User: The target is competence protein ComFB: MTKEGLVMQRVHNVMEDAVADLLQQQWRNLPAACHCDGCKADVYALTLNRLKPHYVRMPVGSMYVKAHLMTVQSRATILTALTESVKIISADPHH

The starting design is a 74-residue minibinder: SEEIFQALKGMSDKEAQKAIKRFIKEMRKRLRKNEVARRVIDQLESVSAGGRFSENGLHFIAVLMQLLIELANN

Predicted complex (target, then binder):
């Protein structure tokens, strides 16, 4: 009986969750030129692409990793990246 | 950061700008060796530079100020 010797475990970039949480909390307060859903999505994508990803092996273990990533330093890193992304998208909106 | 927001909201724009500038000066001294804090301070200075403060703008300023207080306590 042939069977894979290893099954690739599912990995998840927890920065997707962390950035989405902070963006949802602060979106209306961020100094964007346009607050439409398209600009919000562009800010989200640009922010993820400008941050180092943090892959973890199981979403179930993500509560511990989420708490660790939401340290003061992690929140500061994400919020400054969000503000920088807002400046970039506001200067060149795609609508 | 609600306490900071309410304090700033109760000030005139001129008073708020002075308070934020003083806070920035103090945080640059306290956190001079913290690169992440330096980026937050730069953003706080940038978003507060205009001297006019909408309610949403004050909310975000309060978030950045609270974040800096927490960084200073580490």
């Amino acid at each position: 009986m042939t069977k894979e010797g290893l099954v690739m475990q599912r990995v998840h970039n927890v920065m997707e969750d962390a950035v989405a949480d902070l963006l949802q909390q602060q979106w209306r307060n961020l100094p964007a030129a346009c607050h439409c859903d398209g600009c919000k999505a562009d800010v989200y994508a640009l922010t993820l692409n400008r941050l180092k990803p943090h892959y973890v092996r199981m979403p179930v273990g993500s509560m511990y990793v989420k708490a660790h990533l939401m340290t003061v330093q992690s929140r500061a890193t994400i919020l400054t990246a969000l503000t920088e992304s807002v400046k970039i998208i506001s200067a060149d909106p795609h609508h | 950061s609600e306490e900071i927001f309410q304090a700033l909201k109760g000030m005139s724009d001129k008073e708020a700008q002075k308070a934020i500038k003083r806070f920035i000066k103090e945080m640059r001294k306290r956190l001079r060796k913290n690169e992440v804090a330096r980026r937050v301070i730069d953003q706080l200075e940038s978003v507060s530079a205009g001297g006019r403060f909408s309610e949403n703008g004050l909310h975000f300023i309060a978030v950045l100020m609270q974040l800096l207080i927490e960084l200073a306590n580490n």

Where do they meet?

Expert: Binder helices 3 and 4 cover a helical stretch of the target from V72 to K87 and a neighbouring patch from Q26 to P31. The site offers nonpolar surface at V72, A76 and L79, and charges at R75, E84 and K87. The structures and binding effects here are a prediction model's plausible estimates, not measurements.

User: What does Q43R do in the first round?

Expert: Binder Q43, in helix 3, rests against target T80 and T83 and hydrogen bonds to K87. Computed binding is essentially unchanged, so the start remains the running best. Arginine still touches both threonines, while the binder's hydrogen bonds to K87 and its V36 contact with target A76 disappear. Those may contribute little here.

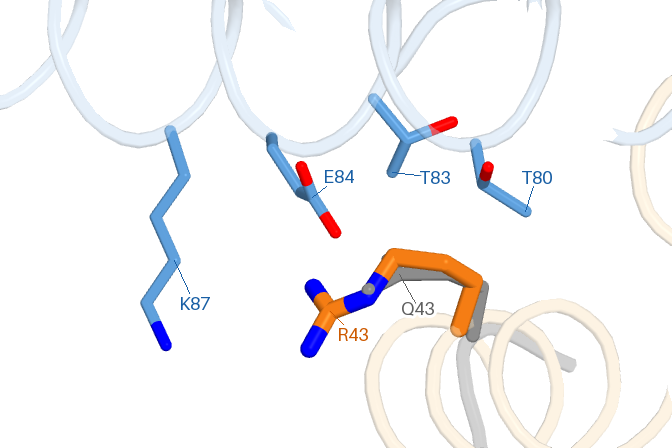
Q43R beside target T80, T83, E84 and K87, with the old side chain gray, the new one orange and target residues blue. Dashes in these pictures mark polar contacts in a single prediction; only those that persist from model to model count as bonds in the text.

User: What about V40E with E70S?

Expert: Binder V40, in helix 3, touches target A76 and T80, while E70, in helix 4, touches target V72 and forms a salt bridge with R75. The pair is predicted to weaken binding greatly, and no reliable complex emerges. Burying a charge or losing the bridge could each be responsible.

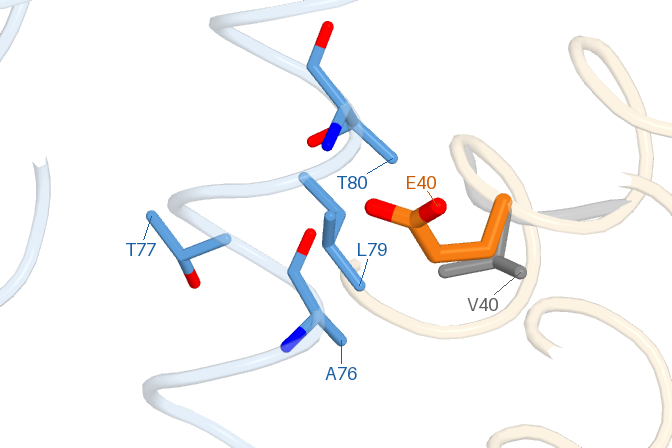
V40E, overlaid on the earlier pose, with target A76, T77, L79 and T80.

User: And E70F alone?

Expert: This replaces the glutamate beside target V72 and R75 with an aromatic ring. Computed binding goes down sharply. The binder's placement is uncertain, so lost charge pairing and excess bulk are only possible explanations.

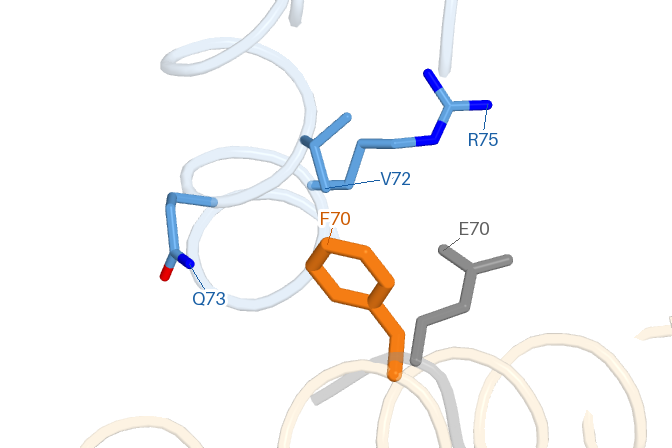
E70F with target V72, Q73 and R75.

User: How does F60V with E70D fare?

Expert: Binder F60, in helix 4, lies against target Q26, N29 and L30, and E70 pairs with target R75. This variant is predicted to bind far more weakly, with no dependable arrangement. Both shorter side chains may fall short of their partners, but their effects cannot be separated.

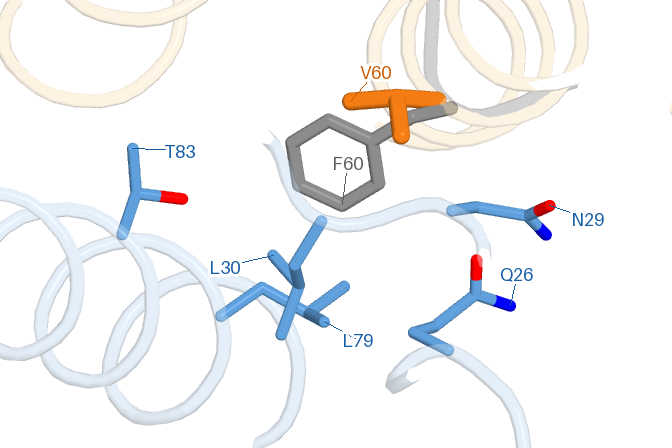
F60V, overlaid on the earlier pose, with target Q26, N29, L30, L79 and T83.

User: What happens with G57L?

Expert: Binder G57, in helix 4, has no consistent contact with the target. The substitution is predicted to strengthen binding greatly and joins the running best. Leucine only grazes target N29 and P31, which hardly explains so large a gain. Replacing a flexible glycine may steady the helix.

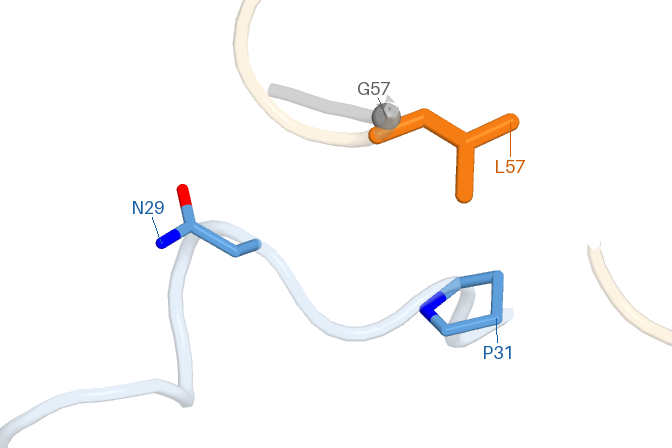
G57L with target N29 and P31.

User: And R39L on that design?

Expert: Binder R39, in helix 3, touches target T80 and forms a salt bridge with E84. Computed binding drops steeply. Leucine keeps the T80 contact but loses the bridge. New contacts from binder Q43 to target E84 and binder H59 to target N29 do not compensate, suggesting that the charge pair matters.

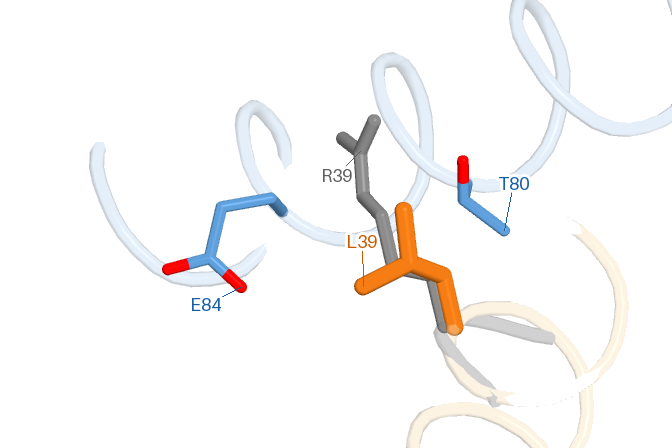
R39L with target T80 and E84.

User: What do V40L and N74Q do together?

Expert: Binder V40 sits against target A76 and T80, and N74, at the binder's tail, brushes target V72 and Q73. The variant is predicted to bind more tightly, so both substitutions carry forward. L40 keeps A76, and Q74 skims V72. Binder V36, L64 and L67 gain contacts with target Q73, L79 and V72 respectively, while binder L71 leaves Q73. The helices may settle more snugly, though neither substitution can take sole credit.

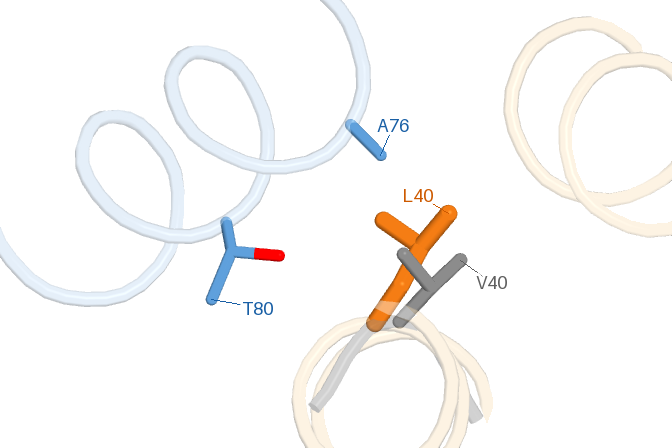
V40L with target A76 and T80.

User: What about V63Q with L64M?

Expert: In binder helix 4, V63 lightly touches target Q26 and L79, and L64 rests on L79. The pair is predicted to be harmful. Q63 meets Q26 more fully, but M64 only brushes L79, and nearby contacts rearrange. Looser nonpolar packing around L79 could be the cost, from either substitution.

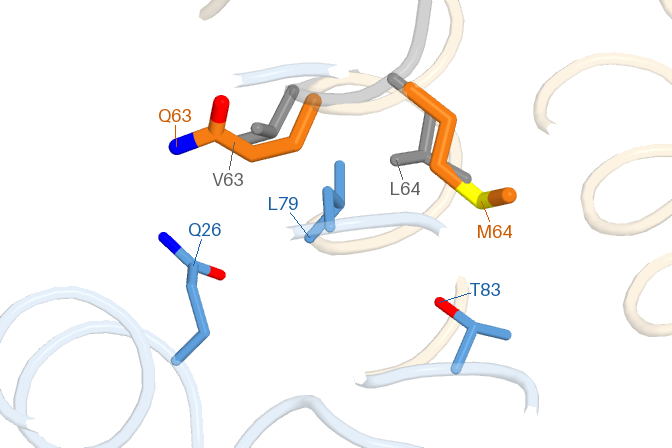
V63Q and L64M with target Q26, L79 and T83.

User: And H59R?

Expert: Binder H59, in helix 4, just reaches target N29. The substitution is predicted to be harmless but offers no clear gain, so the running best keeps histidine. Arginine lies against N29, and binder Q43 gains contact with target E84. Added contact at this polar edge seems to be worth little.

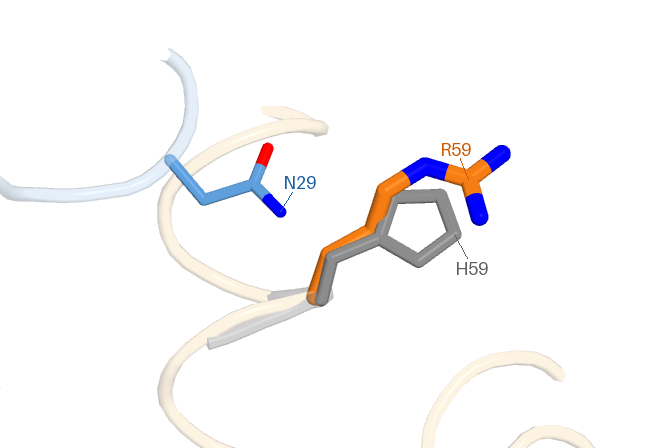
H59R with target N29.

User: How about R39Y with S46Q?

Expert: Binder R39 touches target T80 and pairs with E84, while S46, also in helix 3, hydrogen bonds to target K87. Computed binding falls a long way. Y39 retains T80 and Q46 still bonds to K87, but the salt bridge is gone. That echoes R39L, although S46Q may share the blame.

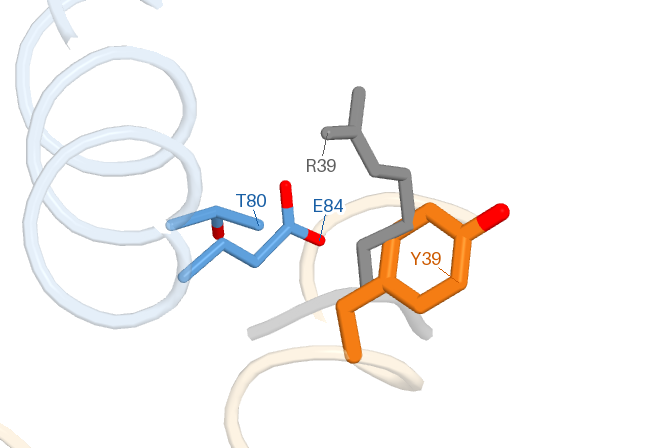
R39Y with target T80 and E84.

User: What does S46E do?

Expert: It puts a negative charge where the serine hydrogen bonds to target K87. The design is predicted to bind much more weakly. Glutamate does form a salt bridge with K87, but packing shifts elsewhere, with binder F60 leaving target Q26 and binder L67 leaving target V72. The bridge may not repay that shift, or the cost of bringing an acid near target E84.

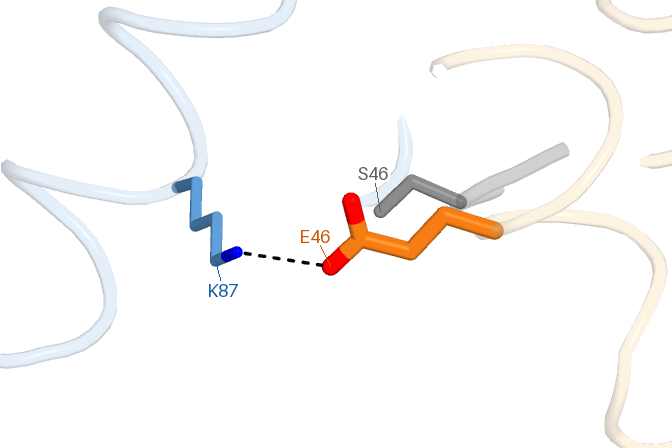
S46E with target K87.

User: And F60L with E70K?

Expert: In the running best, F60 touches target Q26, N29 and L30, and E70 touches target V72. Together the substitutions are predicted to be very harmful. L60 moves onto target L79, and K70 finds no lasting partner. Repulsion between lysine and target R75 is plausible, but this round isolates neither change.

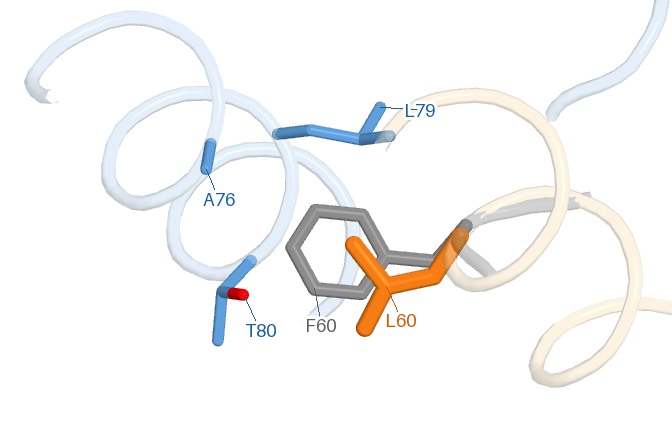
F60L, with the old binder overlaid on the new pose, beside target A76, L79 and T80.

User: What happens with L64F?

Expert: Binder L64 rests on target L79. Computed binding goes down. The ring reaches both L79 and T83, but binder V36, S46 and V47 lose their respective contacts with target Q73, K87 and P31. Extra bulk here may push helix 3 out of position.

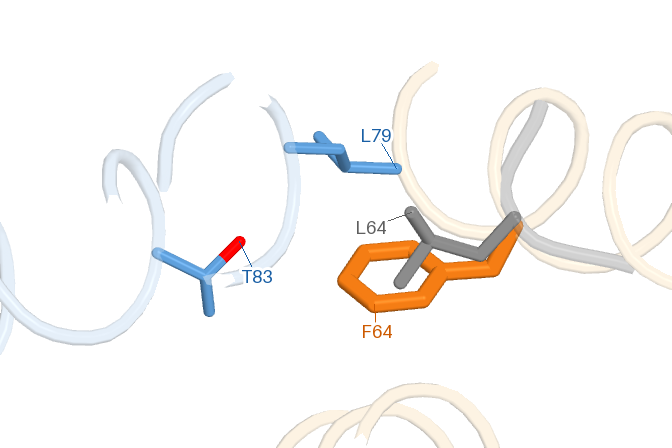
L64F with target L79 and T83.

User: And L57V?

Expert: Binder L57 grazes target N29 and P31. Valine is predicted to weaken binding severely. It skims only N29, a small contact change for such a loss. Valine, like glycine, favors helices less than leucine does, so helix stability could explain both rounds at this position, perhaps along with reach toward P31.

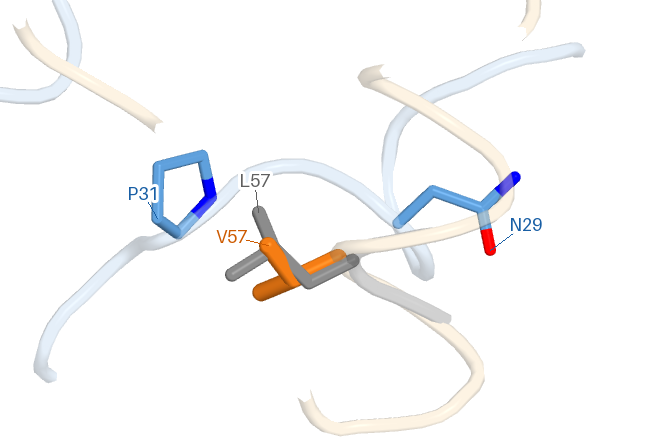
L57V with target N29 and P31.

User: How does S46D fare?

Expert: The binder's serine hydrogen bonds to target K87, and with aspartate there, computed binding declines. D46 touches K87 and forms a salt bridge with it, while binder L64 loses target L79. As with glutamate, an acid seems to cost more than its bridge returns.

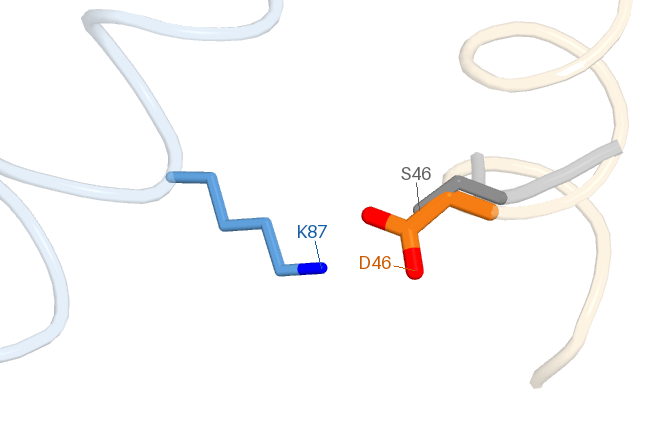
S46D with target K87.

User: What about Q43H?

Expert: Binder Q43 touches target T80 and T83 and hydrogen bonds to K87. This variant is predicted to bind more weakly. Histidine bonds to T83 and touches E84, but neither it nor binder S46 bonds to K87. Q43R loses those bonds without a predicted penalty, so the rigid ring's fit is a likelier cause.

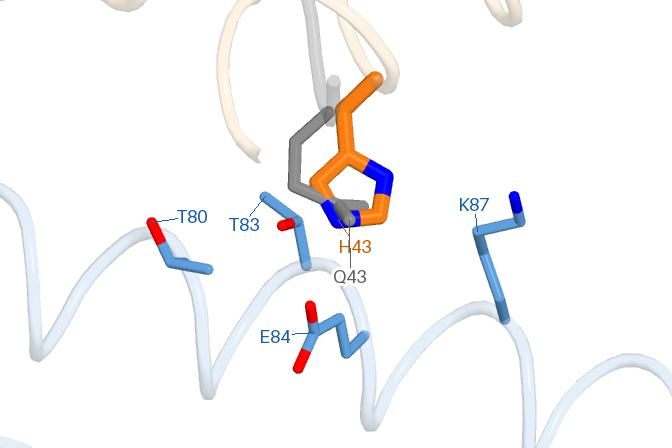
Q43H with target T80, T83, E84 and K87.

User: And F60S?

Expert: The binder's ring covers target Q26, N29 and L30. Computed binding plunges, and no trustworthy placement remains. A small polar serine probably cannot supply the nonpolar contact this patch needs.

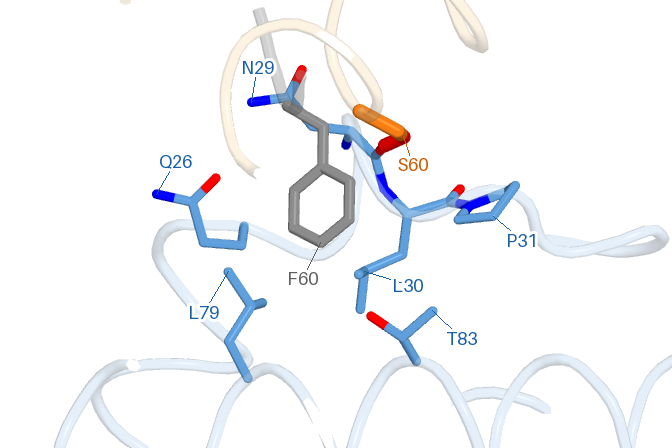
F60S with target Q26, N29, L30, P31, L79 and T83.

User: What does Q43H do alongside L71Y?

Expert: Binder Q43 meets target T80, T83 and K87, and L71, in helix 4, sits against target V72. The combination is predicted to weaken binding greatly, leaving the complex poorly defined. The loss exceeds that of Q43H alone, suggesting that tyrosine adds harm, perhaps by crowding V72.

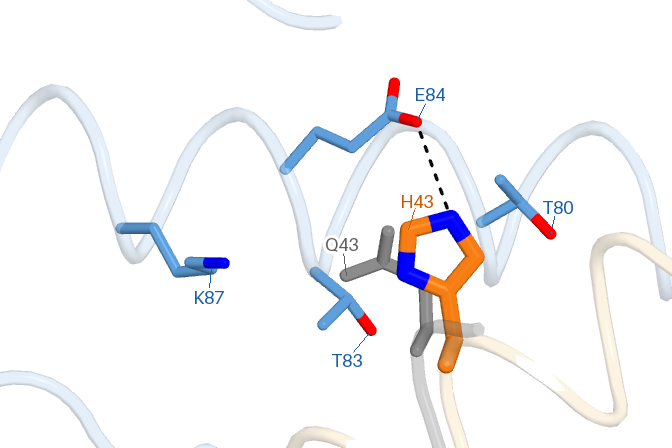
Q43H, from the variant with L71Y, beside target T80, T83, E84 and K87.

User: And F60L alone?

Expert: Binder F60 lies against target Q26, N29 and L30. Computed binding goes up, and this becomes the running best. Leucine keeps N29 and L30. Binder Q43 gains a hydrogen bond to target T83 and contact with E84, while binder L67 loses target V72 and A76. Leucine may fit more easily while keeping the nonpolar contact that serine lacks. This also points to E70K as the likely problem in the earlier pair.

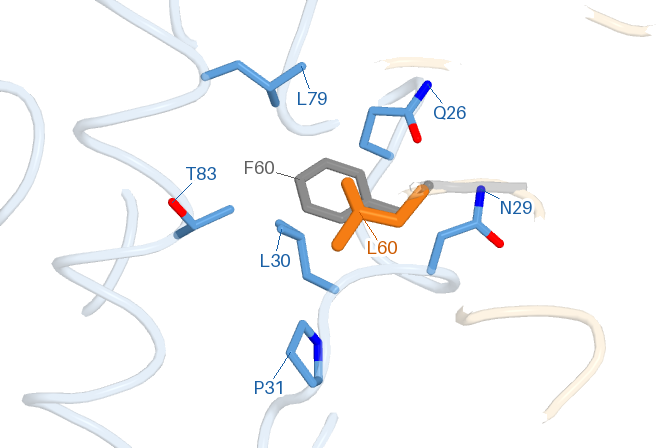
F60L with target Q26, N29, L30, P31, L79 and T83.

User: Which design ranks highest overall?

Expert: The one carrying V40L, G57L, F60L and N74Q, which is predicted to bind far more tightly than the start, with a confidently modelled interface: SEEIFQALKGMSDKEAQKAIKRFIKEMRKRLRKNEVARRLIDQLESVSAGGRFSENLLHLIAVLMQLLIELANQ

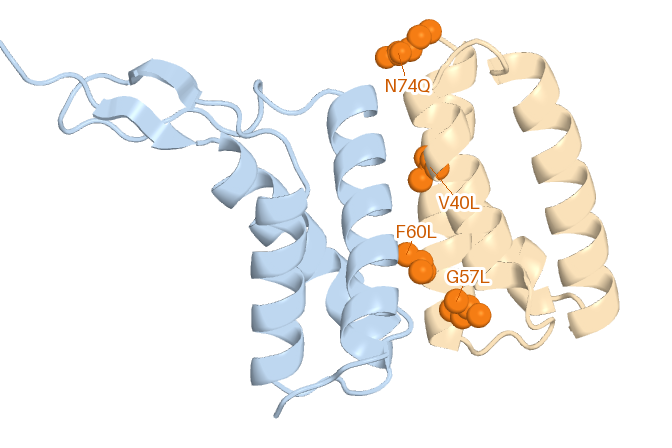
The final complex, with the target pale blue, the binder pale orange and side chains that differ from the start as orange spheres.

User: What does this target want from a binder?

Expert: The predictions favor moderately sized nonpolar side chains flanked by matching charges. Binder V36 and L40 cover target A76, binder L64 and L67 cover target L79, and binder L71 meets target V72 and Q73. Binder R39 pairs with target E84, and binder E70 with target R75. Every variant replacing either charged binder residue loses much of its computed binding.

Near target N29, leucine is favored at binder position 60, probably for fit, and at 57, possibly for helix stability. Facing target T83 and K87, the binder does well with a flexible polar residue at 43 and a small neutral serine at 46. L40 and Q74 are supported only as a pair, and V36 and L67 only by their modelled contacts.

The predictions argue against acids at binder position 46, histidine at 43, glycine or valine at 57, serine at 60, and aromatic rings at 64, 70 and probably 71. They also show that a new contact, even a salt bridge, can come with weaker computed binding, so each substitution needs judging across the whole interface.